Designing a minibinder for ADP-sugar pyrophosphatase

A positively charged arginine on a loop marks this site on ADP-sugar pyrophosphatase, where it accompanies strands bearing hydrophobic side chains and a glutamate. A 65-residue minibinder meets the site with two helices. All structures and outcomes here come from computational prediction of the interface, with nothing measured.

Target sequence: MENQEPADPSQNTKQSIISEELISEGKGVKLEKTTYMDPTGKIRTWETVKRTTRKGQSADGVAVIPVLQRTLHYGCCCLEFPAGLIDDNESPEAAALRELEEETGYKGGVAECSPAVCMDPGLTNCTTHIVTVTINGDDAENVRPKPKPGDGEFYCSAPGGQLQFTV

Starting binder: NSGRIQFLQTARELLQRLQQRYQQQLASMSGEASEKERADVQERIENVQLNIDVVERQLAEAQAQ

This is the structural model for those sequences.
Amino acid sequence: MENQEPADPSQNTKQSIISEELISEGKGVKLEKTTYMDPTGKIRTWETVKRTTRKGQSADGVAVIPVLQRTLHYGCCCLEFPAGLIDDNESPEAAALRELEEETGYKGGVAECSPAVCMDPGLTNCTTHIVTVTINGDDAENVRPKPKPGDGEFYCSAPGGQLQFTV
Amino acid sequence: NSGRIQFLQTARELLQRLQQRYQQQLASMSGEASEKERADVQERIENVQLNIDVVERQLAEAQAQ
Repeated sequence: MENQEPADPSQNTKQSIISEELISEGKGVKLEKTTYMDPTGKIRTWETVKRTTRKGQSADGVAVIPVLQRTLHYGCCCLEFPAGLIDDNESPEAAALRELEEETGYKGGVAECSPAVCMDPGLTNCTTHIVTVTINGDDAENVRPKPKPGDGEFYCSAPGGQLQFTV
Repeated sequence: NSGRIQFLQTARELLQRLQQRYQQQLASMSGEASEKERADVQERIENVQLNIDVVERQLAEAQAQ
């Protein structure tokens, strides 16, 4: 007999969802109240944040860990982990490479993609794939990277150095 | 923040696996591989280690809070 209330009933297949009620909704996220029956038969409620954009993807988004294979040739700035939502009909690997290019202008290759991970299971149902991506600064496409307008204006490489992470 | 800690732990695991693959590549290279080819793989190992060091420092900071 279970005596503990789980943090998020939508992630526990041993419980019965009775209802889900919208509390509030913005453009990309919503707050819902879930009413459920726990394994002992007691009615309980839980509030969670969900994205409005997940449809059939394996996760809501990706976070990219860039790994240099060669020293990058141009400028420097702090590189936060590139990240973003996975588009419809897009693999996590493709999303990781796209987000990297959009935010930094660099093109790379996927080394490994993690399983989907819930980063805050007590608050949201949002999940993320964490993807290591190798970047070779000697590749012709990476000699002068061109990030997209509005994204990555601040990305650059330190002379002789690694892209810097901030979390 | 348990989300940040979980992210950093996963990042460390992925980086360590990548470094292990490069280390295995280096160890399997015969005496016929050129000095440049070995130096290239060694550089990759060192660059992955820089990423690991950053992640480990940030993980230690997050866990101390």

Each round makes substitutions in the incumbent, the best binder so far.

Binder G3 shares a backbone hydrogen bond with target M119, R4 contacts target V167, and F7 nestles among target A63, F81, M119, I130 and V167. Do G3M, R4W and F7L make a weaker predicted binder? Yes, weaker, and no reliable bound arrangement emerges. Leucine may underfill the ring's pocket, though any of the three could be responsible.

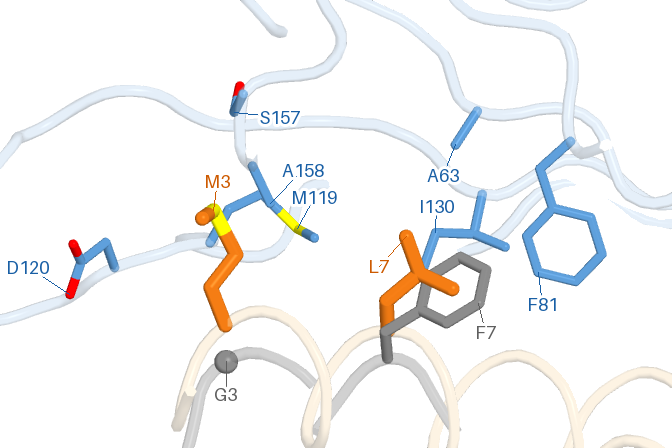
F7L and G3M near target A63, F81, M119 and I130, with old side chains gray, new ones orange and target residues blue. Only one of the repeated predictions is pictured each time, with dashes for its possible hydrogen bonds; the discussion ignores those that don't recur across predictions.

Binder F7 and T10 both rest on target I130. Is the F7Y, T10I variant predicted to improve on the incumbent? No, it is a step backward. I10 adds target V117, but Y7 loses target A63 and F81. Tyrosine's hydroxyl probably suits this nonpolar pocket poorly.

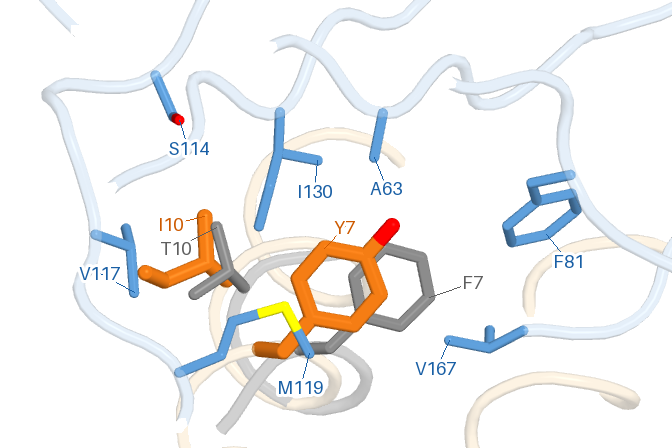
F7Y and T10I near target A63, F81, V117, M119 and I130.

Binder R21 hydrogen-bonds to the target's A111 backbone and pairs with its E112, while binder E43 pairs with target R70. Are R21S and E43W predicted to strengthen or weaken binding? To weaken it greatly, leaving the binder's placement uncertain. Removing a salt bridge from each helix is a plausible cause.

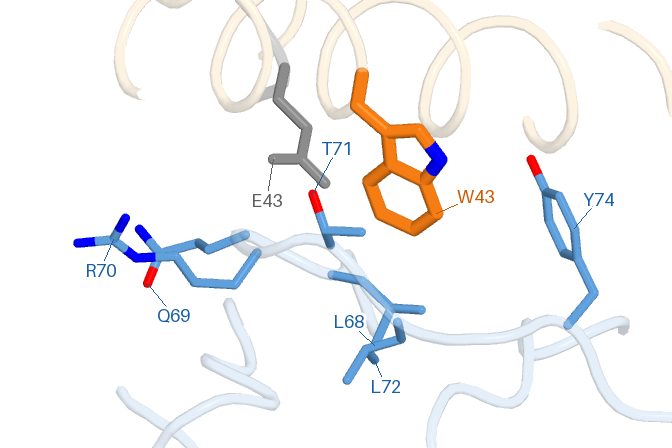
E43W near target Q69, R70 and Y74.

Binder S2 has no lasting contact, F7 fills its pocket, and R44 leans on target Q69. If the incumbent acquires S2D, F7I and R44Q, which way does predicted binding move? Downward. D2 stays free, Q44 only grazes target Q69, and I7 keeps just target M119 and I130. Branched isoleucine seems to lack the ring's reach.

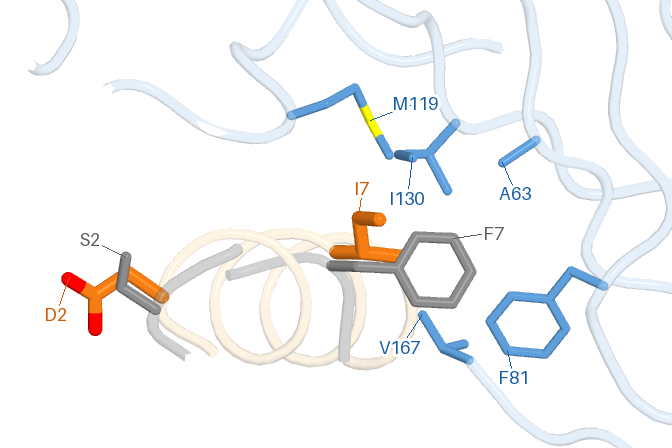
F7I and S2D, with target A63, F81, M119 and I130.

Binder L14 lies against target E112, S114, I130 and T132, N47 bonds to the target's L68 backbone, and L50 touches target Q162. Do L14Q, N47D and L50E make a weaker predicted binder? No, a stronger one, which becomes the incumbent. Q14 hydrogen-bonds to the target's T132 and I130 backbone, D47 bonds to the target's R70 backbone, and E50 brushes target H73 and Y74. Glutamine may help by finding polar partners while retaining some packing, but its share is not isolated.

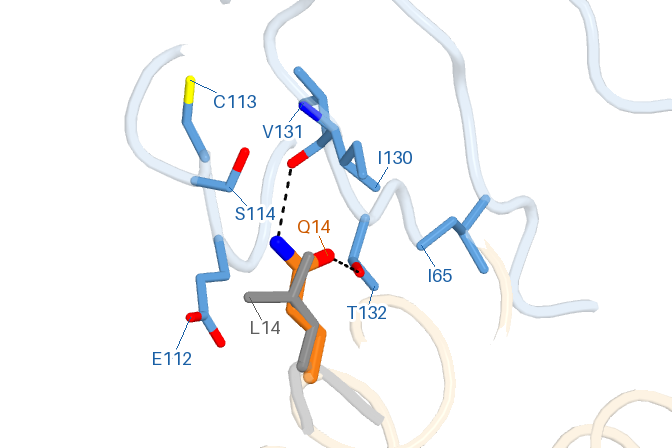
L14Q near target E112, I130 and T132.

Binder A11 sits against target I65, and D47 meets the target's Q69 and R70 backbone. Is the A11D, D47V variant a predicted improvement? No, it is a large step backward, with no dependable fit. Aspartate probably buries a charge against a hydrophobic surface, while valine cannot form a side-chain hydrogen bond.

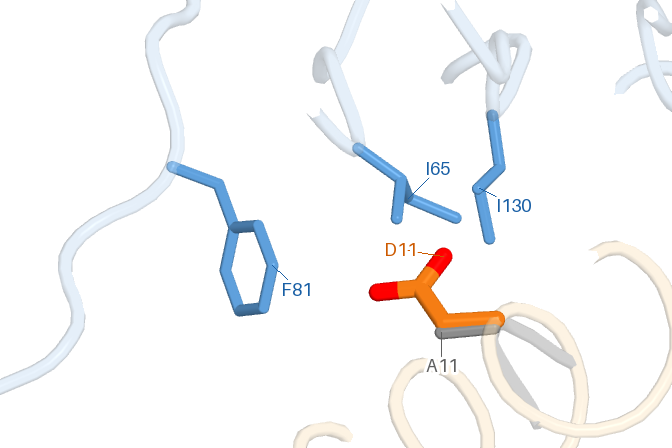
A11D laid onto the earlier design's pose, near target I65, F81 and I130.

Binder F7 now touches target A63, I65, F81, M119 and I130, and L18 covers target V67. Are F7Y and L18S predicted to strengthen or weaken binding? To weaken it sharply, and the complex becomes uncertain. Both put hydroxyls at hydrophobic contacts, which likely undermines the first helix's grip.

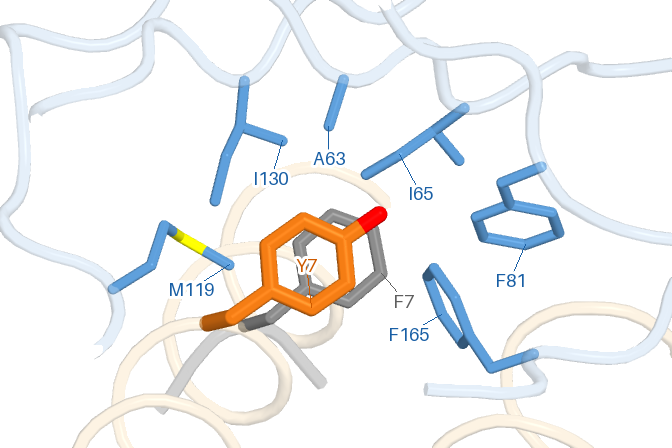
F7Y near target A63, I65, F81, M119 and I130.

Binder A11 touches target I65, Q14 bonds to target I130 and T132, and E43 pairs with target R70. With A11F, Q14S and E43W, where would predicted binding go? Far downward, without a trustworthy placement. Phenylalanine may crowd the interface, serine may fall short of glutamine's partners, and tryptophan cannot keep the salt bridge.

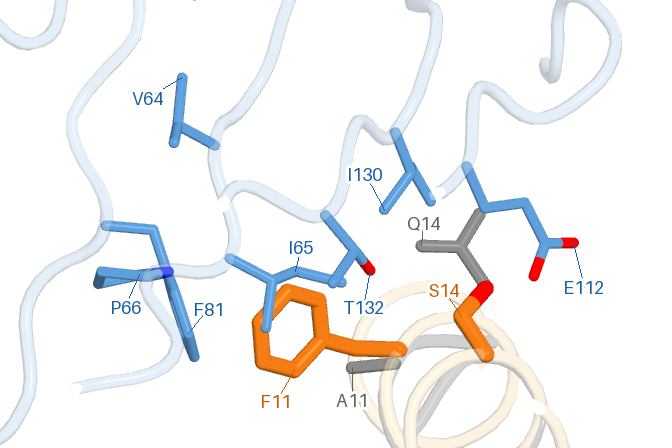
Q14S and A11F laid onto the earlier design's pose, near target I65, F81, I130 and T132.

Binder Q14 packs against target E112 and I130 besides making its hydrogen bonds, and D40 pairs with target R70. Do Q14Y and D40Q make a weaker predicted binder? Yes, much weaker, and its position is unresolved. A rigid ring may not fit where glutamine does, and neutralizing binder D40 removes a charge pair.

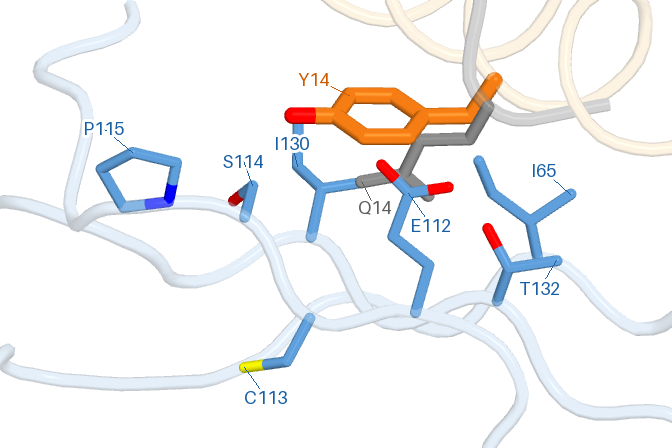
Q14Y near target E112, S114, I130 and T132.

Binder F7 occupies its pocket, D47 bonds to the target's R70 backbone, and E50 skims target H73 and Y74. Are F7M, D47Q and E50R predicted to improve on the incumbent? No, they set it back. M7 touches only target I130 and V167, Q47 rests on target L68 without a hydrogen bond, and R50 finds no stable partner. Flexible methionine appears a poor replacement for a flat ring, though the other losses may contribute.

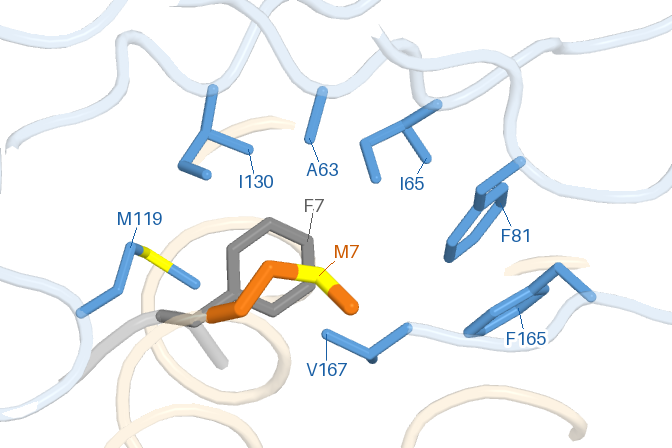
F7M near target A63, F81, I130 and V167.

Binder R17 forms a salt bridge with target E112, while E50 lightly touches target H73 and Y74. Are R17K and E50S predicted to strengthen or weaken binding? To weaken it. K17 keeps the bridge, S50 has no steady partner, and binder L8 loses target F81. With other contacts gained, these shifts do not clearly explain the decline.

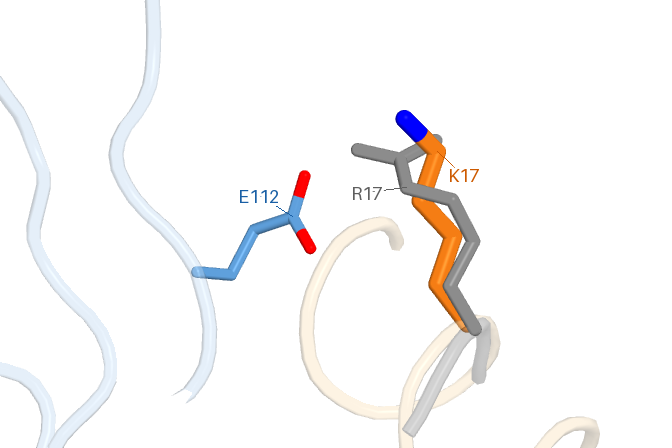
R17K beside target E112.

Binder L8 touches target F81, D47 meets target Q69 and R70, and E50 grazes target H73 and Y74. If the incumbent takes L8F, D47N and E50L, which way does predicted binding move? It stays about flat, so the incumbent remains. F8 keeps target F81, N47 bonds to the target's L68 backbone, and L50 is unengaged. Restoring the original residues at 47 and 50 apparently costs little, suggesting that Q14 underlies the earlier gain, unless F8 compensates.

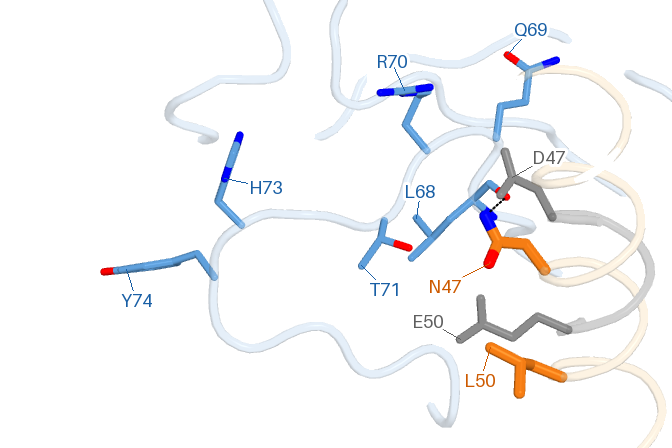
D47N and E50L near target L68, Q69, R70, H73 and Y74.

Binder E13, on the first helix, and M29, in a loop, make no sustained target contact. Do E13D and M29L make a weaker predicted binder? No, it is essentially unchanged, and neither is kept. The replacements also stay clear of the target and preserve similar chemistry, which probably explains the tie.

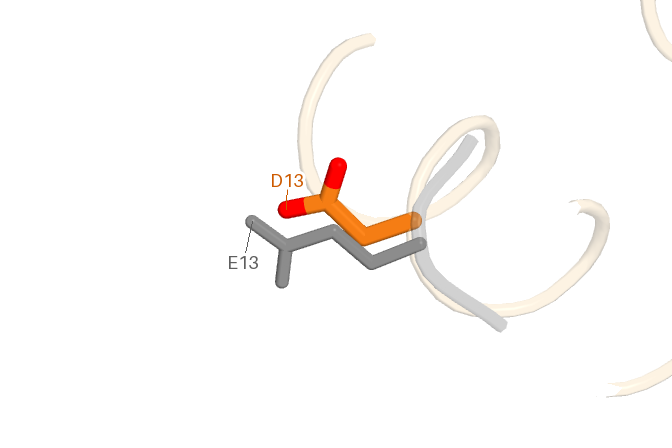
E13D, with no target residue close enough to draw.

Binder R17 pairs with target E112, L18 covers target V67, and R21 bonds to the target's A111 backbone. Is the R17N, L18V, R21I variant a predicted improvement? No, it falls far behind, with no convincing bound arrangement. Shortening all three side chains and removing two positive charges plausibly detaches this stretch of helix.

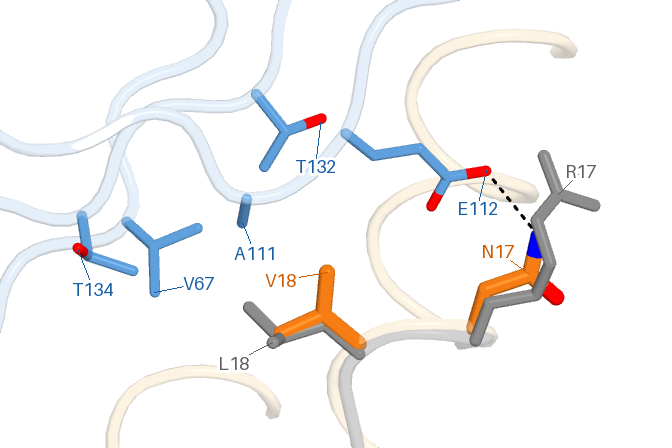
L18V and R17N near target V67, A111 and E112.

Binder L8 rests on target F81, and R17 bridges to target E112. Are L8F and R17P predicted to strengthen or weaken binding? To weaken it severely, leaving no reliable placement. Since L8F appears in an earlier neutral round, proline is the likelier cause: it removes the charge and tends to break helices.

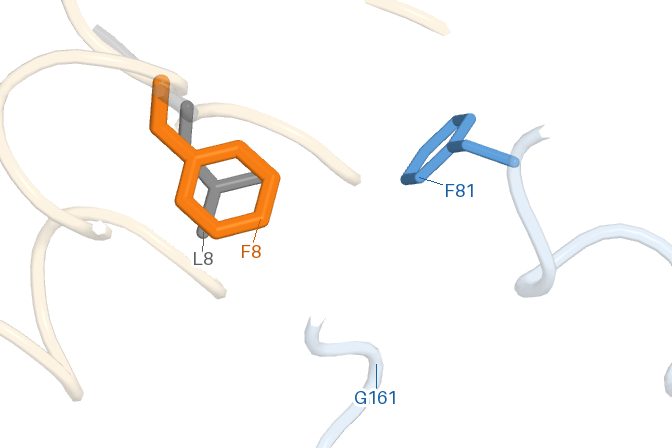
L8F near target F81 and G161.

On the binder's second helix, Q42 has no regular target partner and V48 just reaches target V67. With Q42R and V48A, where would predicted binding go? Upward, giving a new incumbent. Neither new residue steadily touches the target, but binder Q14 and N51 gain hydrogen bonds to the backbones of target T132 and L68, respectively. The helices may settle differently, though direct contacts offer no explanation.

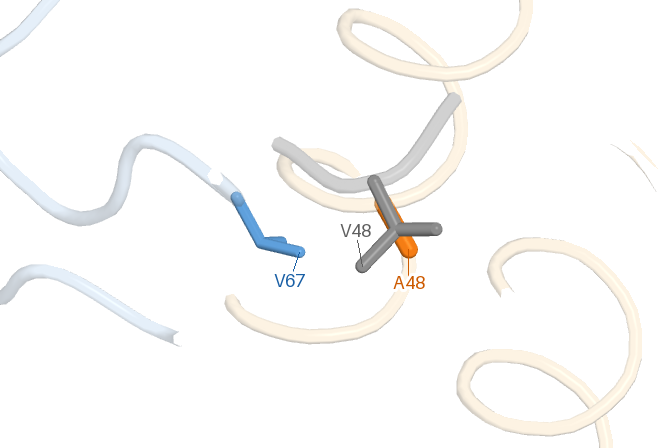
V48A beside target V67.

Binder T10 touches target I130, while Q25 has no lasting contact. Do T10I and Q25E make a weaker predicted binder? No, a stronger one, and both carry forward. I10 spans target V117 and I130, E25 stays free, and the bonds from binder G3 and Q14 to the target's M119 and T132 backbones lapse. Added hydrophobic packing is a likely reason, hinting that F7Y was the liability when paired with T10I, although Q25E may also help.

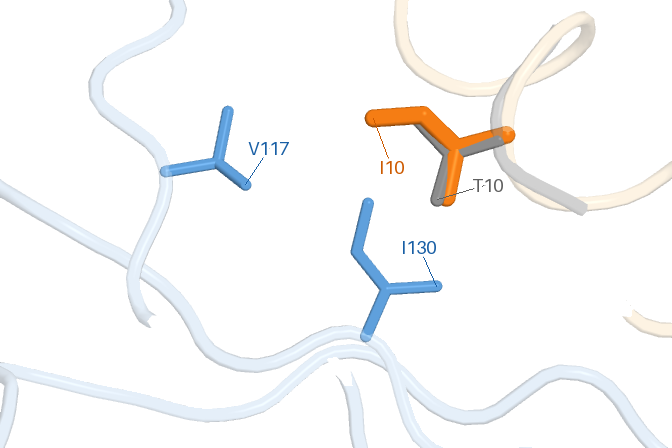
T10I beside target V117 and I130.

Binder G3 now only brushes target M119, and A11 still sits against target I65. Is the G3S, A11Q variant predicted to improve on the incumbent? No, it is a major step backward. S3 bonds to the target's M119 backbone and Q11 reaches target I65 and F81, but binder R4, F7 and L15 lose target L79, A63 and I65, respectively. A larger residue at 11 may wedge its neighbors away.

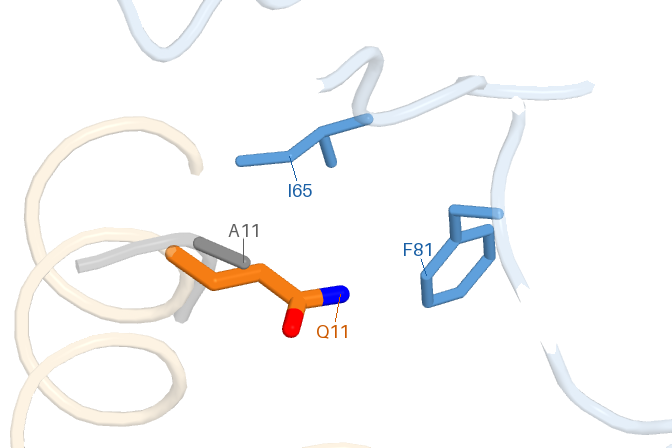
A11Q beside target I65 and F81.

Binder S28 is unengaged, N51 touches the target's V67 and bonds to its L68 backbone, and Q58 grazes target C78 and L79. Are S28A, N51V and Q58M predicted to strengthen or weaken binding? Neither, so the incumbent stands. A28 stays free, V51 meets target V67 and Y74, and M58 meets target L79 and F81. New packing may offset the hydrogen bonds lost at binder positions 47 and 51.

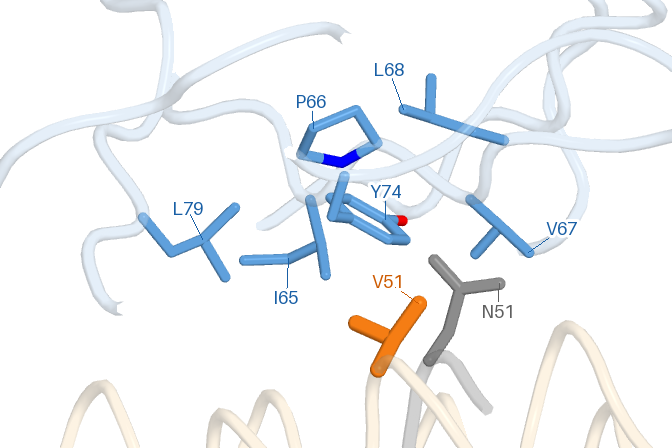
N51V near target V67, L68 and Y74.

The best design overall carries T10I, L14Q, Q25E, Q42R, N47D, V48A and L50E. It is predicted to bind far better than the start, with a confidently modelled interface.

Final binder: NSGRIQFLQIAREQLQRLQQRYQQELASMSGEASEKERADVRERIEDAQENIDVVERQLAEAQAQ

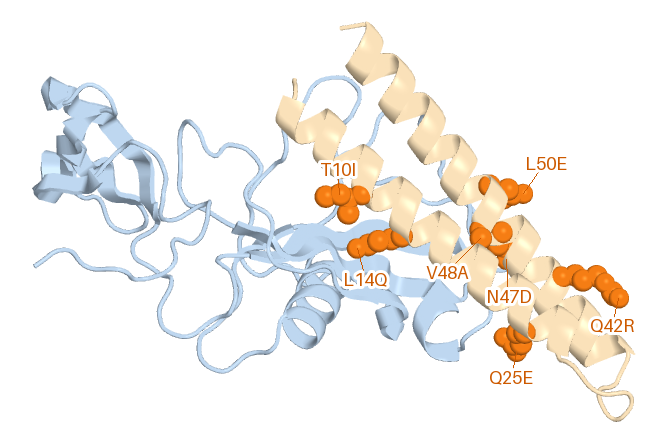
The final complex, with the target pale blue, the binder pale orange and side chains that differ from the start as orange spheres.

The predictions favor a first helix that fits closely against the target's hydrophobic strands, although grouped substitutions make each position's role an inference. Binder position 7 does best with phenylalanine, 10 with isoleucine, 11 with a small alanine and 18 with leucine. Within that face, glutamine at 14 supplies hydrogen bonds to target I130 and T132.

Around this core, they favor binder arginines at 17 and 21 facing the target's E112 and A111 backbone, and acidic residues at 40 and 43 facing target R70. Binder positions 47, 50 and 51 allow some variation. They disfavor bulk or charge at 11, hydroxyls at 7 or 18, non-aromatic replacements at 7, serine or tyrosine at 14, proline within the helix, and loss of the flanking charges.